Student: The target is an MGMT family protein from Bacteria candidate phyla: MQNEPSALKKFAPDVFEYLTTIPKGKVTTYGQIARDLFLSTPRLVGKILHQNPDSSQFPCHRVVFSDGRLAPGYAFGGAKVQEQKLRAEGVIFKKNKVDLSKCLF

The starting binder is an antibody Fv: VH: EVQLVQSGAEVKKPGSSVKVSCKASGGRFSRYIYSWVRQAPGQGLEWMGGIFPKYDLLNYAQKFQGRVTITADESTSTAYMELSSLRSEDTAVYYCARPSILPSPSGLNDTSWGQGTLVTVSS VL: NFMLTQPHSVSESPGKTVTISCTRSSGDSYFRKLYWYQQRPGSAPTTVIYRGNIRPSGVPDRFSGSIDSSSNSASLTISGLKTEDEADYYCQSIDSPQFIWVFGGGTKLTVL

Folding the sequences together gives this model.
């Protein structure tokens, strides 16, 4: 069993709890989570989300880039599956990006 | 809802120290920031410092650097603020406060405040 | 390092509307960590607005918050003023990532 970096283990519960506060039809960004939780970088958020043990409990599909782009590395099926989940929840898109002016949490 | 219960009022002599406690009820003590704020009679709110126990992070306001010590004891869910070399200007009500770090819609109140601890510095 | 500036006092008649400003001196206009507190004499502060514009449960809907990022400012608006609203009001922000708290100087609201 590989050792996880101490930072990932320490911060992950806070990030996953944060995800449960994002309602259907809304999204947030890696940067907004980082600032709201006093984390040093958005990259740490991305690493933590990639380790999500249960996408039904922790809706990481509701996290996008600061310009509304979807995550190519979305752990539960890539950007296409992320888009499908977001559209099913009523998230509004401009082309291939989430319309943050309407859907940012 | 989190409750923050502070230790009782104290009367202190100049040059001595005071240590105020703040016991948190409910939940995961170390996962929150605990800040100390004071208010001298007739004056505004003044931040003294804060501690984030989970991450072992600690900051003090520059004005109090060298005189204030903030600590936390997870086993008792209690934060402490100790102010040394007391002078008459340190007479104030001392509050502990815990901001919510989660965005609502969960309905959590944003900042929980302790009831305040009056510290009077006189001879 | 930044300062928050509030008017020293405001007054208005019962039933009217008052707006209290809070202007940040410099830096990032990230107001999701902006708070408004009401404090009556002899009491601990209580939160009336958090995240710049959200009301905690139990706070009357006549209290509202707004943010103007272009002017680096936030406002607390109290409509339908009641005599019980007479208090000191503080804005406060948290400077990430160092979790440094910055308070405005406070505004005394008098309801005449």

Where do they meet?

Tutor: The site includes helical residues Lys10, Phe11, Asp14, Glu17, Tyr18, Thr21, Gln32, Arg35, Asp36 and Leu37, plus loop residues Phe38, Leu39 and Phe105. Target residues have no prefix, while H: and L: mark the binder's heavy and light chains, each numbered sequentially. All structures and binding changes here are computed predictions, not laboratory measurements.

Student: What does L:R32T do in CDR-L1?

Tutor: Predicted affinity decreases sharply. L:Arg32 forms a salt bridge with Asp36, lies against Gln32, and hydrogen-bonds to Tyr18 and the Phe105 backbone. Threonine probably lacks the reach and charge to replace it, though the variant cannot be placed reliably. The start remains the best design so far.

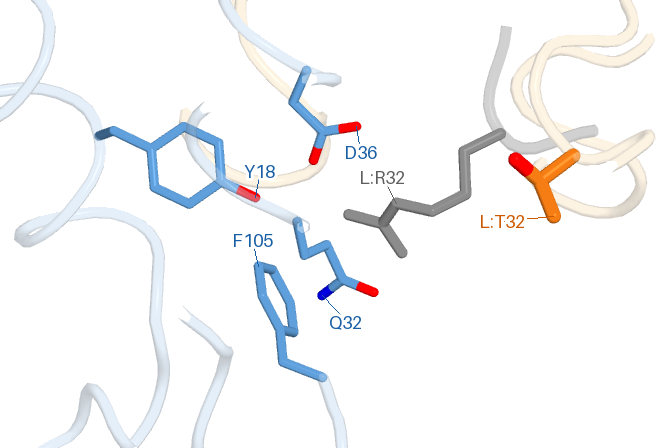
L:R32T overlaid on the earlier pose near Tyr18, Gln32, Asp36 and Phe105, with the old side chain gray, the new one orange and target residues blue. Only one of the repeated predictions is pictured each time, with dashes for its possible hydrogen bonds; the discussion ignores those that don't recur across predictions.

Student: And L:S96F, in CDR-L3?

Tutor: Predicted affinity is about the same. Serine hydrogen-bonds to the Arg35 backbone and touches Phe38, whereas phenylalanine rests against both residues. Added packing may offset the lost bond. Serine stays.

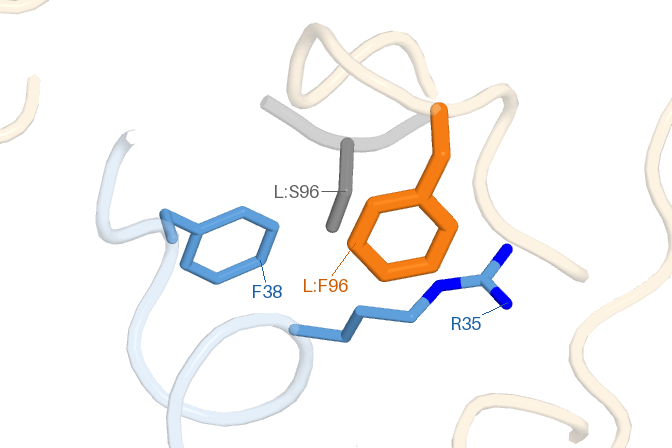
L:S96F beside Arg35 and Phe38.

Student: What about L:Y30D in CDR-L1?

Tutor: It is expected to reduce affinity greatly. L:Tyr30 lies along Arg35 and hydrogen-bonds to Asp36. The variant has no trustworthy pose, but removing the ring and putting a negative charge near Asp36 could both hurt.

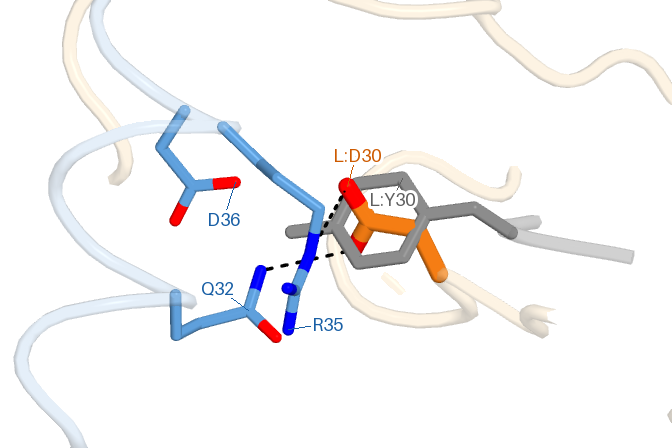
L:Y30D with Gln32, Arg35 and Asp36.

Student: How does H:K54S/H:N109G/L:K33N fare, across CDR-H2, H3 and L1?

Tutor: There is little change in predicted affinity, and the set is not kept. H:Ser54 gives up lysine's salt bridge to Asp14 and only grazes Lys10. L:Asn33 loses lysine's bond to the Asp36 backbone and its packing against Asp36 and Phe38. Position H:109 makes no lasting contact either way. Elsewhere, H:Tyr55 gains Leu39, while L:Arg24 approaches the similarly charged Arg35. The lysines may be dispensable, or their loss may be compensated.

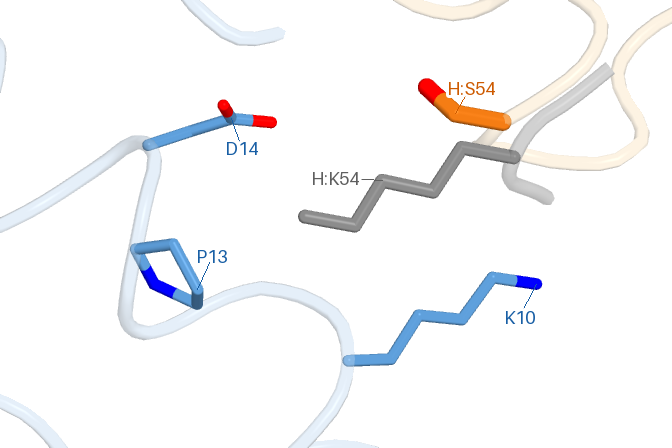
H:K54S near Lys10, Pro13 and Asp14.

Student: What happens with H:R28T/H:R31K/H:P103V, in CDR-H1 and H3?

Tutor: Predicted affinity decreases. H:Arg28 has no stable contact, but H:Arg31 pairs with Asp14 and Glu17, and H:Pro103 nestles against Tyr18, Thr21 and Phe105. Disturbing either patch could be costly. With an uncertain pose and simultaneous substitutions, no single one can be blamed.

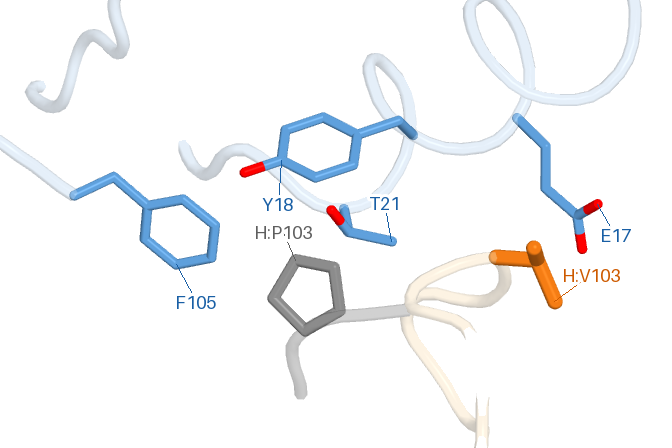
H:P103V overlaid on the earlier pose, with Glu17, Tyr18, Thr21 and Phe105.

Student: And L:K33F alone, in CDR-L1?

Tutor: This substitution is expected to enhance affinity, giving a new best design so far. Phenylalanine loses the bond to the Asp36 backbone, but keeps the packing against Asp36 and Phe38 and adds Arg35. L:Pro97 also meets Phe38 now. Since the asparagine variant loses that bond without an overall penalty, this spot seems to value nonpolar surface more than hydrogen bonding.

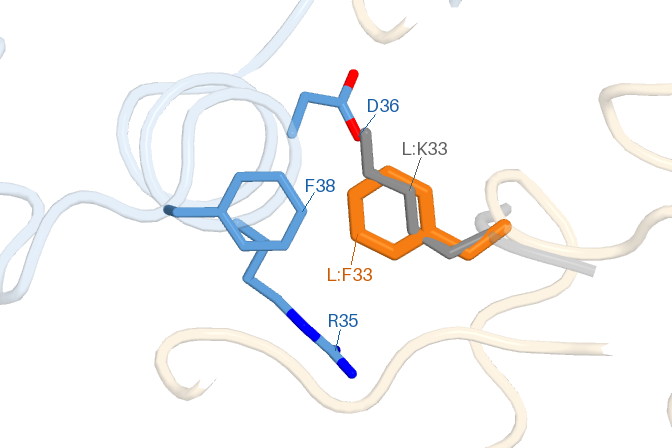
L:K33F with Arg35, Asp36 and Phe38.

Student: On that background, what does H:P99E/L:F31R/L:P97S do in CDR-H3, L1 and L3?

Tutor: Predicted affinity increases, and all three carry forward. Their own contacts hardly explain it: H:99 has no steady contact before or after, L:Arg31 gains only a glancing touch on Phe105, and L:Ser97 loses proline's contact with Phe38.

Around them, H:Tyr55 gains Leu39, H:Ile101 gains Leu37 and L:Trp101 gains Phe38. Meanwhile H:Tyr55 leaves Lys10, L:Asp28 loses a salt bridge to Arg35, and L:Tyr30 loses a bond to the Gln32 backbone. The loops may settle better around the hydrophobic patch, but no substitution can take individual credit.

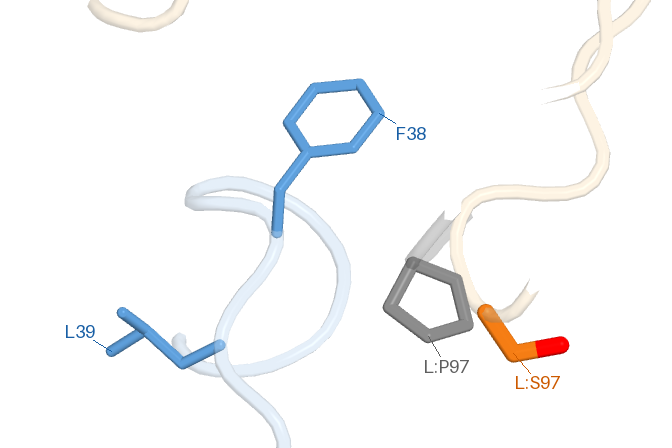
L:P97S near Phe38 and Leu39.

Student: What about H:Y55R/L:F33Y/L:Q98K, in CDR-H2, L1 and L3?

Tutor: That combination is expected to reduce affinity. H:Tyr55 contacts Phe11, Asp14, Phe38 and Leu39, with a hydrogen bond to Asp14. Arginine retains only Phe11 and bonds to the Leu37 backbone. L:Tyr33 keeps Arg35 and bonds to its backbone, but leaves Phe38, as do L:Ser96 and L:Trp101. Neither residue at L:98 engages the target. The shared loss of packing around Phe38 is a plausible cause.

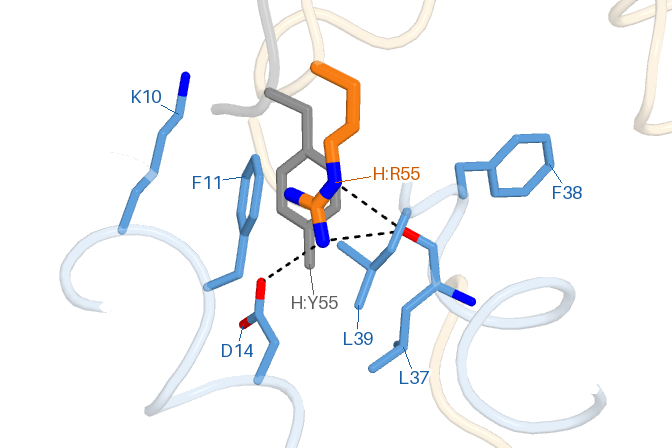
H:Y55R with Lys10, Phe11, Asp14, Leu37, Phe38 and Leu39.

Student: How about H:D56W in CDR-H2?

Tutor: Predicted affinity holds roughly level. A salt bridge to Lys10 becomes packing against the same lysine, apparently an even trade. Aspartate is retained.

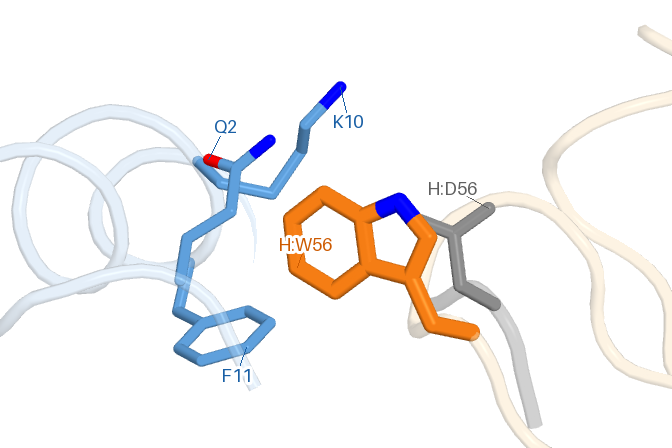
H:D56W near Gln2, Lys10 and Phe11.

Student: And H:L102N in CDR-H3?

Tutor: No clear change in affinity is expected. Leucine sits against Glu17, Tyr18 and Leu37, while asparagine merely brushes Glu17, and H:Arg31 loses its salt bridge to that residue. The contacts don't explain why these losses are tolerated. Leucine stays.

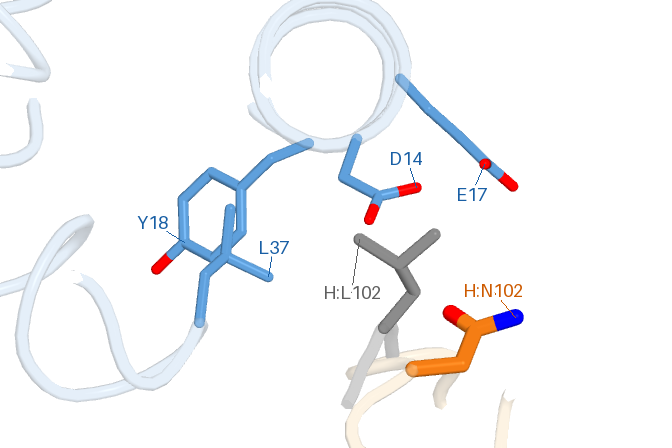
H:L102N with Asp14, Glu17, Tyr18 and Leu37.

Student: The next step is L:Y30S/L:S96W/L:F99R, in CDR-L1 and L3. What follows?

Tutor: Predicted affinity decreases steeply, and the binder shifts position. L:Ser30 loses tyrosine's hold on Arg35 and Asp36. The other positions both leave Phe38: L:Trp96 lies against Ala34, Arg35 and Pro42, while L:Arg99 touches Ser40 and bonds to the Leu39 backbone.

L:Arg51 replaces L:Arg32 as the partner of Asp36, H:Asp56 loses Lys10, H:Tyr55 trades Leu39 for Lys10, and H:Pro103 gains Phe105. The result fits the earlier cost of replacing L:Tyr30, although this step cannot isolate it.

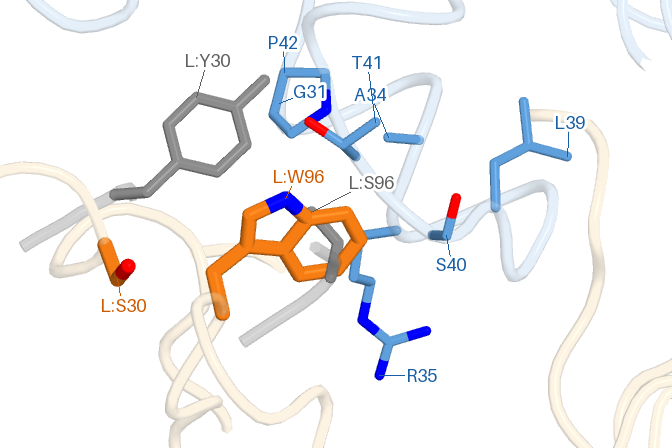
L:S96W and L:Y30S, with the old binder overlaid on the new pose, near Ala34, Arg35, Leu39, Ser40 and Pro42.

Student: What does H:D56E/H:L57I/L:R32Y do, in CDR-H2 and L1?

Tutor: It is expected to reduce affinity. H:Glu56 preserves the Lys10 salt bridge, and H:Ile57 skims Phe38 just as leucine does. L:Tyr32 packs against Tyr18 and Asp36, but lacks arginine's salt bridge to Asp36 and bond to the Phe105 backbone. That is the likeliest cause, given the result for L:R32T alone.

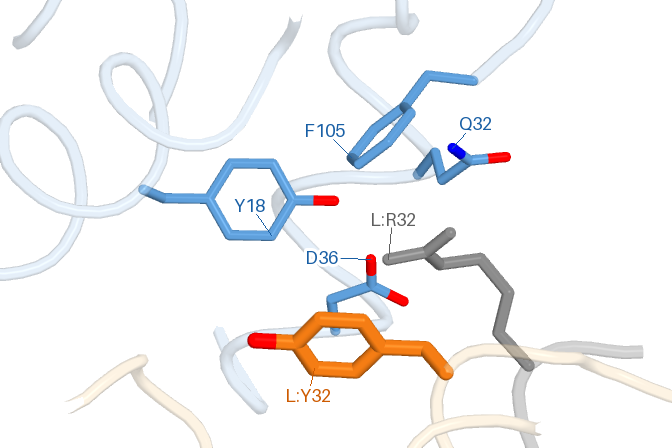
L:R32Y with Tyr18, Gln32, Asp36 and Phe105.

Student: And H:L57F in CDR-H2?

Tutor: Predicted affinity decreases. The ring makes fuller contact with Phe38 than leucine does, H:Lys54 gains packing against Asp14, and H:Pro103 reaches Phe105. However, L:Trp101 loses Phe38, so the added bulk may displace a more useful partner.

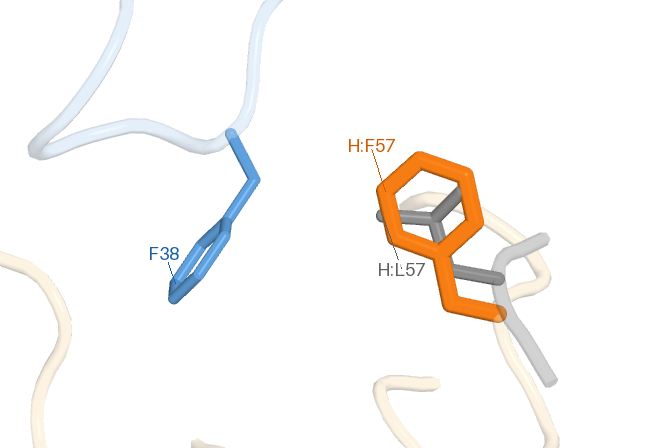
H:L57F beside Phe38.

Student: What comes of H:L102Y in CDR-H3?

Tutor: Affinity is predicted to decrease. Tyrosine keeps leucine's partners and adds packing and a hydrogen bond with Asp14, while H:Pro103 gains Tyr18. These contacts don't account for the decline. As the smaller asparagine is tolerated, crowding is one possibility.

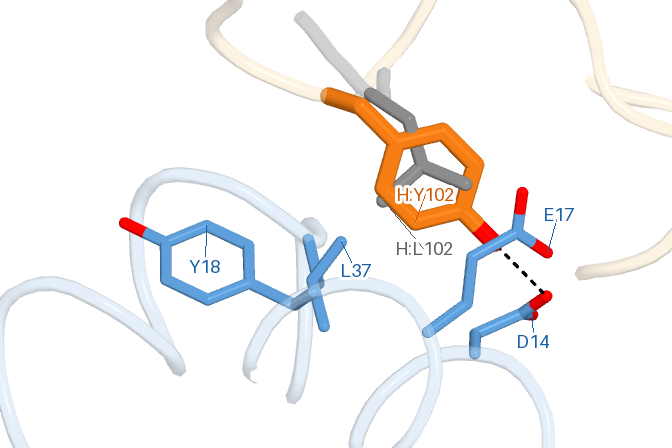
H:L102Y with Asp14, Glu17, Tyr18 and Leu37.

Student: How does L:I94F fare in CDR-L3?

Tutor: A large decrease in affinity is predicted. L:Ile94 rests against Phe38, and a rigid ring may not fit the same space. That remains tentative, because the variant has no dependable pose.

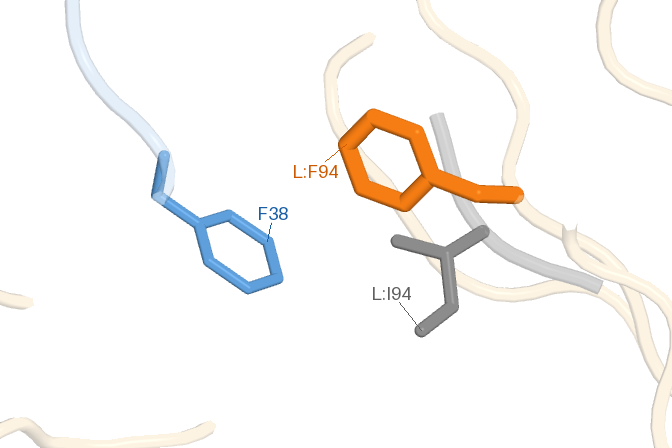
L:I94F overlaid on the earlier pose beside Phe38.

Student: What about L:S29I in CDR-L1?

Tutor: It is expected to enhance affinity, and it is kept. Neither serine nor isoleucine touches the target consistently, so direct contacts offer no explanation. It might influence the loop carrying L:Tyr30 and L:Arg32.

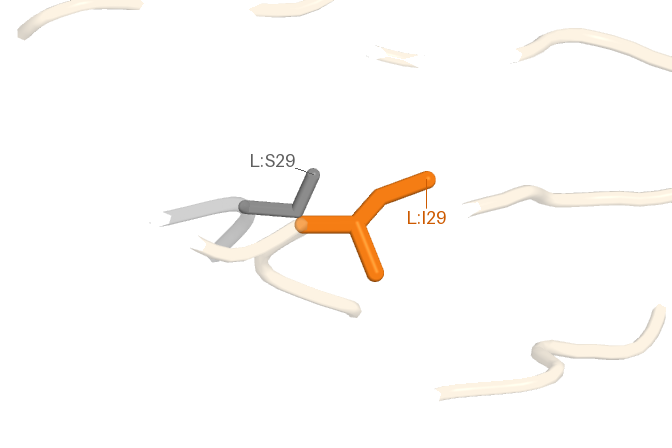
L:S29I, with no target residue close enough to be drawn.

Student: Which design ranks highest overall?

Tutor: The one carrying H:P99E/L:S29I/L:F31R/L:K33F/L:P97S. Its predicted affinity is far above the start's, and its interface is modelled with confidence.

Its sequence is: VH: EVQLVQSGAEVKKPGSSVKVSCKASGGRFSRYIYSWVRQAPGQGLEWMGGIFPKYDLLNYAQKFQGRVTITADESTSTAYMELSSLRSEDTAVYYCARESILPSPSGLNDTSWGQGTLVTVSS VL: NFMLTQPHSVSESPGKTVTISCTRSSGDIYRRFLYWYQQRPGSAPTTVIYRGNIRPSGVPDRFSGSIDSSSNSASLTISGLKTEDEADYYCQSIDSSQFIWVFGGGTKLTVL

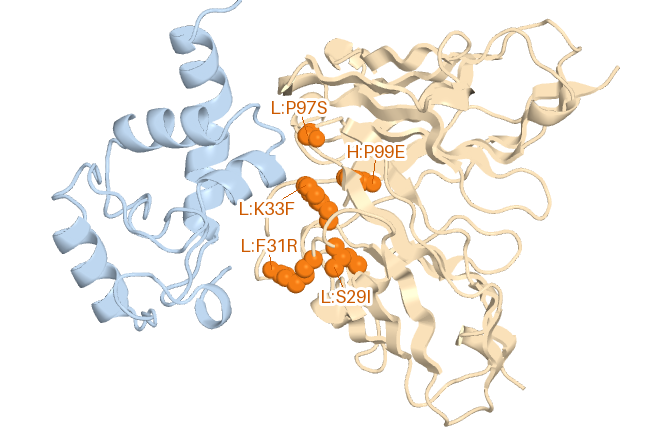
The whole final complex, with the target pale blue, the binder pale orange and side chains that differ from the start as orange spheres.

Student: So what does this target want from a binder?

Tutor: The predictions favor a fitted, largely hydrophobic enclosure for Phe38, built from H:Ile33, H:Tyr55, H:Leu57, H:Ile101, L:Phe33, L:Ile94, L:Phe99 and L:Trp101. Phenylalanine suits L:33, but H:57 and especially L:94 do better with their aliphatic side chains.

Around Arg35 and Asp36, they favor tyrosine at L:30 for packing and hydrogen bonding, and arginine at L:32 for charge and reach, with isoleucine nearby at L:29. On the heavy chain, H:Arg31, H:Lys54 and H:Asp56 complement Glu17, Asp14 and Lys10, although each of those salt bridges is lost in some variant with little predicted cost. H:56 tolerates tryptophan, L:96 phenylalanine and H:102 asparagine.

The predictions argue against replacing L:Tyr30 or L:Arg32, putting tyrosine at H:102, and either stripping or crowding the packing around Phe38.